# Fitting a minibinder to a strand edge on a thioesterase family protein

An exposed β-strand edge poses two chemical problems: its backbone needs hydrogen-bond partners in the right register, and its mix of greasy and polar side chains needs matching neighbours. Here the edge belonged to a thioesterase family protein from Micrococcales, and its partner was an 84-residue minibinder. All structures and binding effects were computed, not measured.

Target sequence: MPRSMHRNIVPADGPDQPQRRFRCEIPVRWSDQDVNGHVNNARVVTLMEEARLLWLNRRAASAGVESFSHPKFVVALNVDFLKPISYGPALELCLAISRIGTSSFTVSYEASQDTHTVFRASTVLVVIDRSSGRPRALHAEEIAYLTGYTTLDHEANNIGETND

Starting binder: GDAWRFTLRRPADMATVIVEAPALSPAEMRDVAEIVLANVPPGSRVLVIIRPPADADDPDAPAEVQRWSVDDDGKLRIDGRELD

In the starting model, the binder's first strand ran along that edge, with Trp4, Phe6, Leu8 and Arg10 making backbone hydrogen bonds to the target's Phe81, Val79, Leu77 and Val75, respectively. Asp31, Glu34 and Ile35 of the binder's first helix met a second patch, formed by the target's Asn40, Asn41, Ala42 and Val45. Each round edited the best design so far, called the parent, and was judged against it.

## Round 1: M29E

The predicted verdict on M29E was sharply reduced binding. Met29, in the binder's first helix, had no steady contact with the target, yet with glutamate there the complex could not be modelled reliably. No lost contact explained this. The new charge may have disturbed how the helix packed within the binder. The starting design remained the parent.

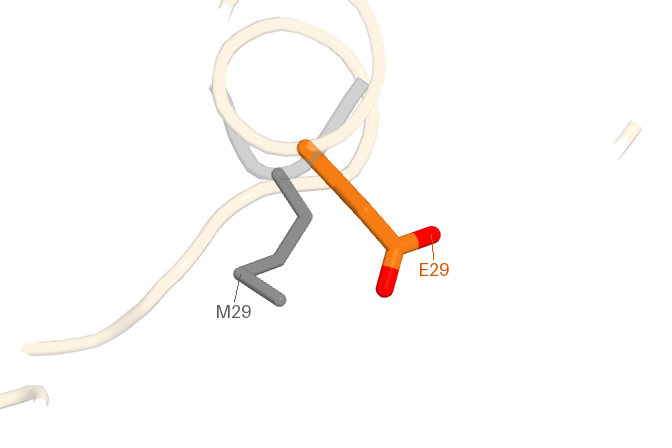
M29E is shown with the old side chain gray and the new one orange; target residues, blue in these close-ups, are too distant to appear here. Dashes in these pictures mark polar contacts in a single prediction; some don't hold up in repeat predictions, and the text doesn't count them.

## Round 2: R5Y/R10K

Grafting R5Y/R10K onto the parent greatly loosened its modelled grip on the target. On the binder's first strand, Arg5 had rested against the target's Asp80 and formed a salt bridge with it, while Arg10 had paired with the target's Val75 through the backbone. The variant had no dependable binding pose. Tyrosine cannot replace a positive charge, whereas lysine keeps one, so R5Y was the likelier cause, though this round did not separate them. Both edits were dropped.

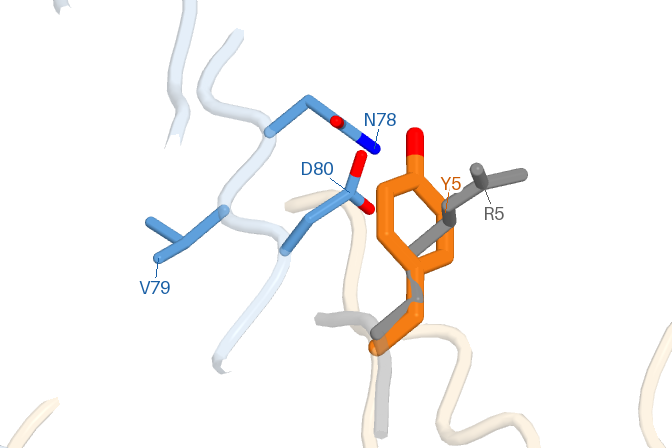
R5Y is shown beside the target's Asn78, Val79 and Asp80, with the variant laid onto the parent's pose.

## Round 3: F6M

With F6M applied, binding was predicted to be reduced. Methionine kept the binder strand's backbone hydrogen bond to the target's Val79 but lost the packing that Phe6 had made against the target's Leu77. A new contact between the binder's Arg10 and the target's Val75 did not make up the difference. A flexible chain may have filled this hydrophobic space less well than a rigid ring, and Phe6 stayed.

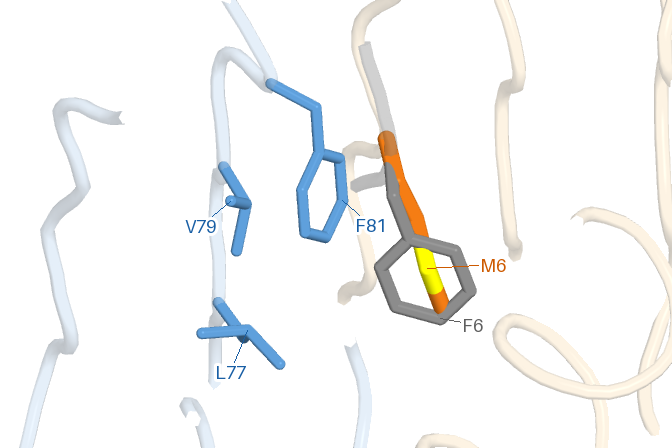
F6M is shown with the target's Leu77, Val79 and Phe81.

## Round 4: R5F

Swapping in R5F gave a much weaker predicted binder. Phenylalanine removed the charge that had paired the binder's Arg5 with the target's Asp80, and no trustworthy pose emerged. This time Arg10 was untouched, so an aromatic ring at position 5 was enough to do the damage. The salt bridge plausibly helped hold the two strands in register. The parent kept its arginine.

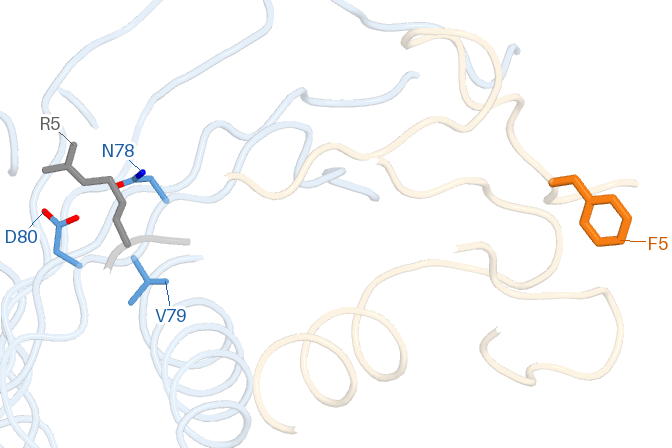
R5F is overlaid on the parent's pose, next to the target's Asn78, Val79 and Asp80.

## Round 5: P11G

For the modelled complex, P11G was an affinity-enhancing change. Position 11 lay in the loop after the binder's first strand, and neither proline nor glycine made steady contact with the target. Elsewhere, the binder's Arg5 stopped packing against the target's Asp80 but kept the salt bridge. The contacts did not account for the gain, although glycine's freer backbone may have let the strand settle with less strain. The P11G variant became the parent.

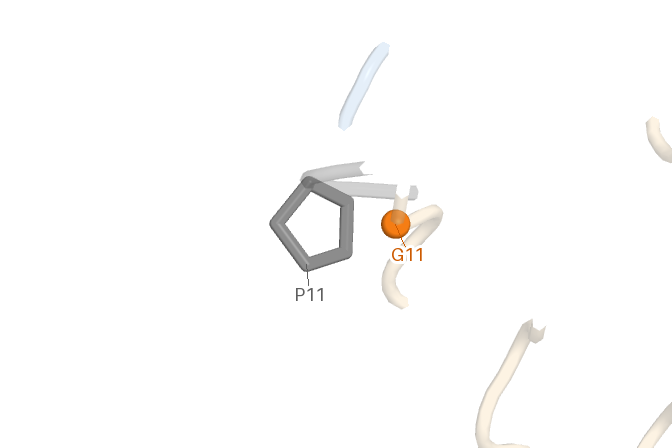
P11G is shown with no target residue near enough to draw.

## Round 6: F6V

F6V, when placed in the parent, left predicted binding about where it was. Valine preserved the backbone bond to the target's Val79 and leaned against the target's Phe81, where phenylalanine had leaned against Leu77. An aromatic ring was therefore not essential at binder position 6. Valine's β-branched shape suits a strand, which, together with the replacement contact, may explain why it was tolerated when methionine was not. With no clear gain, it was not adopted.

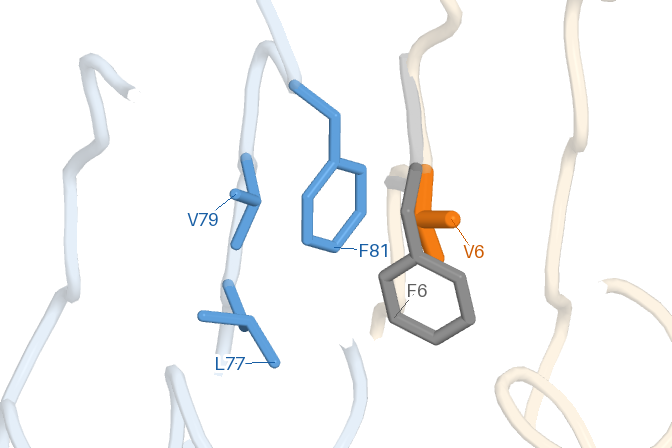
F6V is shown among the target's Leu77, Val79 and Phe81.

## Round 7: L8T

The computed verdict on L8T was a large loss of binding. Threonine retained the binder strand's backbone bond to the target's Leu77 and even added side-chain packing against that residue, so the contacts gave no reason for the drop. Perhaps the larger, nonpolar leucine supported the binder's own core, or threonine's hydroxyl lacked a partner in greasy surroundings. Leu8 was retained.

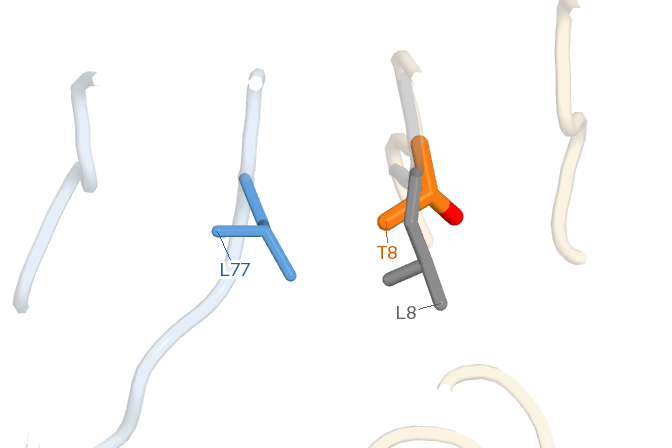
L8T is shown next to the target's Leu77.

## Round 8: D2M/F6Y

Adding D2M/F6Y to the parent severely weakened its predicted hold on the target. Asp2, in the binder's opening loop, had made no steady contact, and methionine there only grazed the target's Phe81 and Leu82. Tyr6 kept phenylalanine's packing against the target's Leu77 and its backbone bond to Val79. However, the binder's Asp31 lost its hydrogen bond to the target's Asn41. The added hydroxyl might have disturbed that polar pairing, but either edit could have been responsible, and neither was kept.

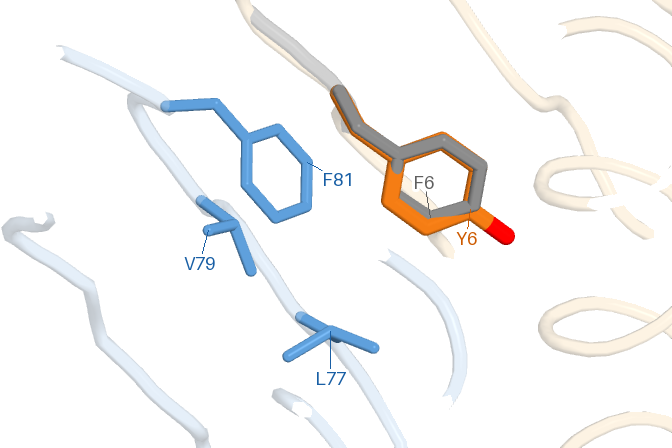
F6Y is shown with the target's Leu77, Val79 and Phe81.

## Round 9: A3P

With A3P applied, modelled binding was enhanced. Ala3, in the loop leading into the binder's first strand, had packed against the target's Leu82, whereas proline only brushed the target's Phe81 and Leu82. Closer packing was thus an unlikely explanation. Proline restricts the backbone and may have held the start of the strand ready for pairing. A3P joined P11G in the parent.

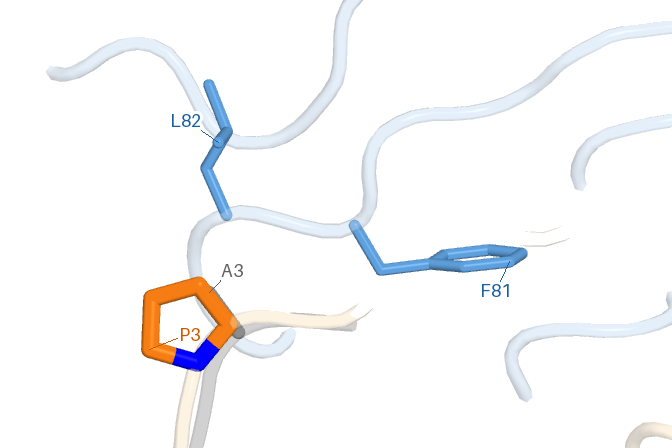
A3P is shown beside the target's Phe81 and Leu82.

## Round 10: R51A

With R51A swapped in, the design ended up a weaker binder in the prediction. Position 51 sat in the binder's third strand, and neither residue engaged the target steadily, leaving the loss unexplained by contacts. Arginine may have contributed to the binder's fold or overall charge, and alanine is also a relatively poor strand former. The edit was discarded.

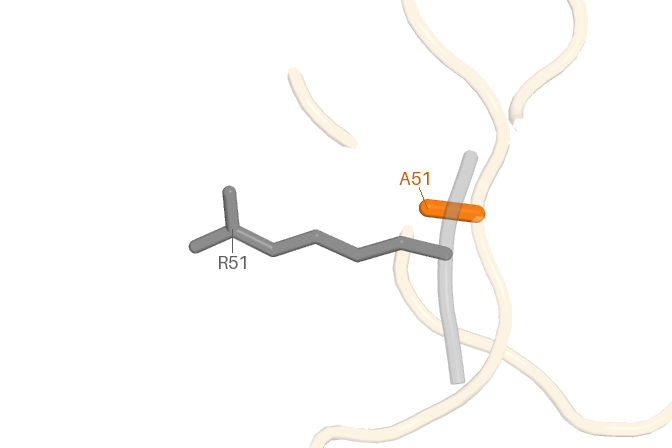
R51A is shown with no target residue in drawing range.

## Round 11: E34D

For the binder in complex with the target, E34D was computed to be roughly affinity-neutral. Glu34, on the binder's first helix, had hydrogen-bonded to the target's Asn40 and packed against Ala42. Aspartate, shorter by one methylene, kept only a glancing contact with Ala42. A hydrogen bond that the parent now made from its Phe6 backbone to the target's Asn78 also disappeared. These interactions apparently added little, as is common for polar contacts that compete with water. The parent was unchanged.

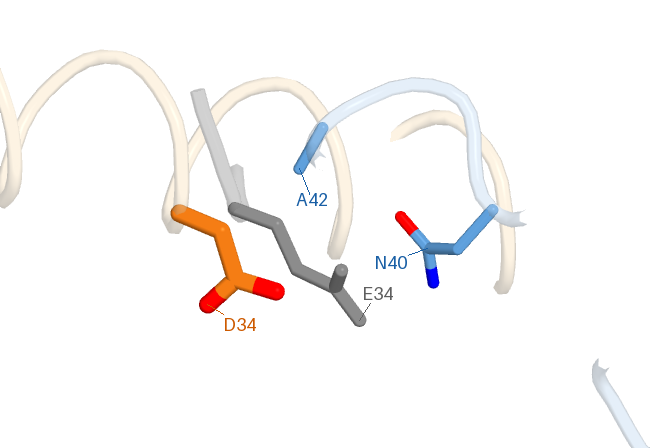
E34D is shown with the target's Asn40 and Ala42.

## Round 12: F6Y/D31N

F6Y/D31N, when placed in the parent, shifted predicted binding steeply for the worse. The binder's Phe6 had packed against the target's Leu77 and used its backbone to bond to Asn78 and Val79, while the binder's Asp31 had touched and hydrogen-bonded to the target's Asn41. The variant could not be placed on the target with confidence. Tyrosine at position 6 had now featured in two large losses, but removing the charge at position 31 could also have mattered. Neither edit went forward.

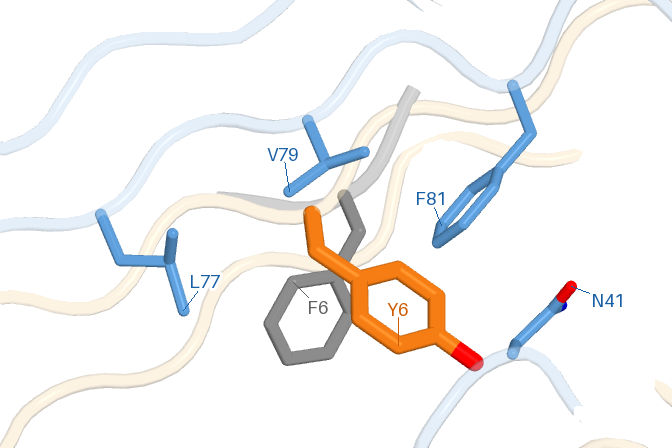
F6Y is shown with the target's Asn41, Leu77, Val79 and Phe81.

## Round 13: T7S

The verdict on T7S was essentially unchanged predicted binding. Serine, like threonine, offered a hydroxyl on the binder's first strand and hydrogen-bonded to the target's Asn78. The bond from the binder's Phe6 backbone to that same asparagine was lost, again without evident cost. Threonine's methyl group seemed dispensable, but removing it brought no advantage, so Thr7 stayed.

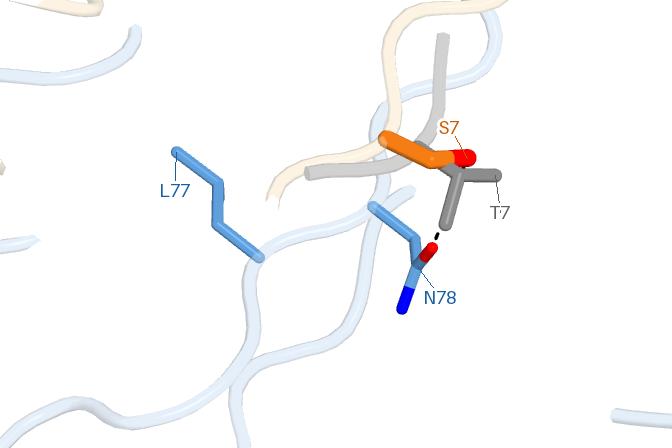
T7S is shown near the target's Leu77 and Asn78.

## Round 14: T7V/L8M

Grafting T7V/L8M onto the parent left its modelled grip much the same. The binder's Val7 packed against the target's Asn78 in place of threonine's hydrogen bond, and the Phe6 backbone bond to Asn78 went too. The binder's Met8 kept the backbone pairing with the target's Leu77 and added packing against it. Set beside L8T, this suggested that position 8 needed a sizeable nonpolar side chain, although the two edits here could have offset each other. The parent stood.

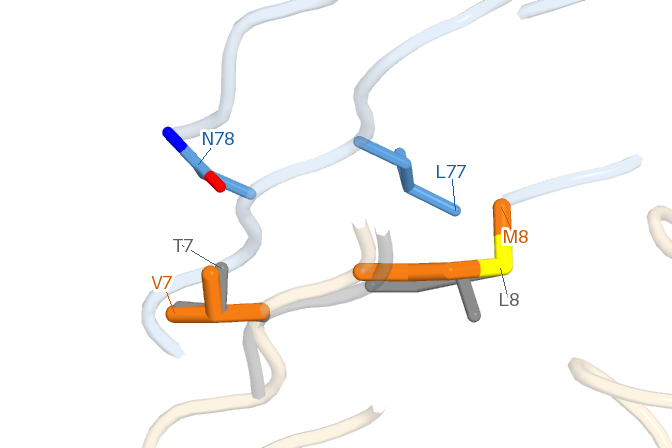
L8M and T7V are shown with the target's Leu77 and Asn78.

## Round 15: F6Y

With F6Y applied alone, expected binding was greatly reduced. The binder's Phe6 had engaged the target's Leu77, Asn78 and Val79, but the tyrosine variant yielded no reliable pose. This isolated the edit shared by rounds 8 and 12 and showed that it sufficed for a large predicted loss, without clearing its earlier partners. Tyrosine adds only a hydroxyl, which probably lacked room or a hydrogen-bond partner in this hydrophobic space. Phe6 was kept.

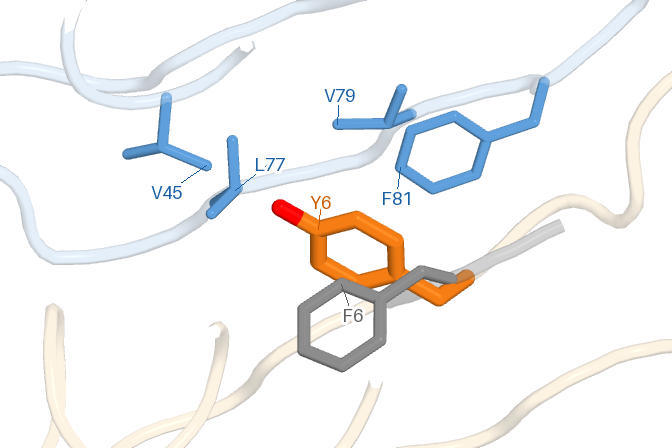
F6Y is laid onto the parent's pose, with the target's Val45, Leu77, Val79 and Phe81 drawn.

## Round 16: A38L/N39M

Swapping in A38L/N39M produced a stronger predicted binder. On the binder's first helix, Ala38 had made no steady target contact, and Asn39 had only just reached the target's Val45. Leu38 now packed against Val45, while Met39 lay against the target's Val74 and Leu77. The binder's Phe6 backbone again lost its bond to the target's Asn78. The larger nonpolar side chains likely buried more of the greasy surface between the target's helix and strand, though neither edit could be credited alone. Both were carried forward.

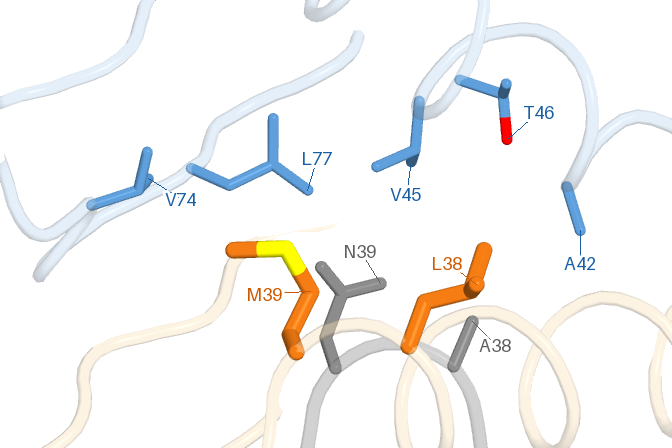
N39M and A38L are shown with the target's Ala42, Val45, Thr46, Val74 and Leu77.

## The resulting design

The best design overall carried A3P/P11G/A38L/N39M. Its predicted binding was far better than that of the starting design, and its interface was modelled with confidence.

Final binder: GDPWRFTLRRGADMATVIVEAPALSPAEMRDVAEIVLLMVPPGSRVLVIIRPPADADDPDAPAEVQRWSVDDDGKLRIDGRELD

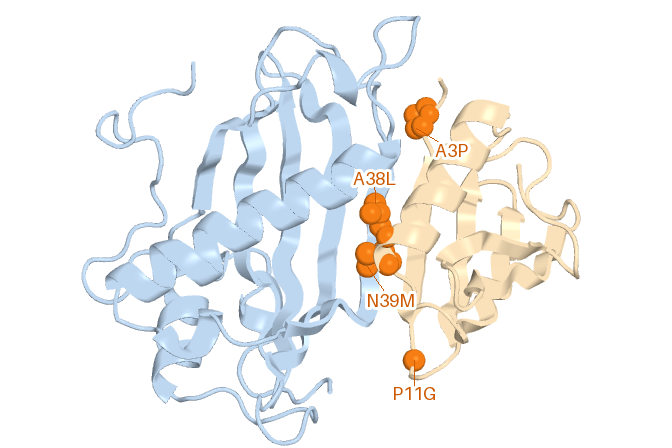
The whole final complex is shown with the target pale blue, the binder pale orange and the side chains that differ from the start as orange spheres.

## What this target wants from a binder

The predictions favored a strand paired with the target's edge from Val75 to Phe81, through the backbone of binder positions 4, 6, 8 and 10. Along it, Trp4, which was never varied, covered the target's Asn41 and Phe81, and Arg5 supplied a positive charge opposite the target's Asp80. Position 6 suited phenylalanine or valine, and position 8 appeared to need a sizeable hydrophobic residue such as leucine or methionine. Position 7 was more forgiving, accepting serine and, alongside L8M, valine.

They also favored a helix with polar residues at binder positions 31 and 34 facing the target's Asn41 and Asn40, although the bond to Asn40 seemed optional. Further along, nonpolar residues at 35, 38 and 39 covered the target's Ala42, Val45, Val74 and Leu77. In the loops flanking the binder's strand, proline at 3 and glycine at 11 each helped with little or no target contact.

The predictions argued against an aromatic residue in place of the binder's Arg5, tyrosine or, less severely, methionine at 6, and threonine at 8. They also favored keeping the binder's Met29 and Arg51, where the edits tried lowered predicted binding even though neither residue steadily touched the target.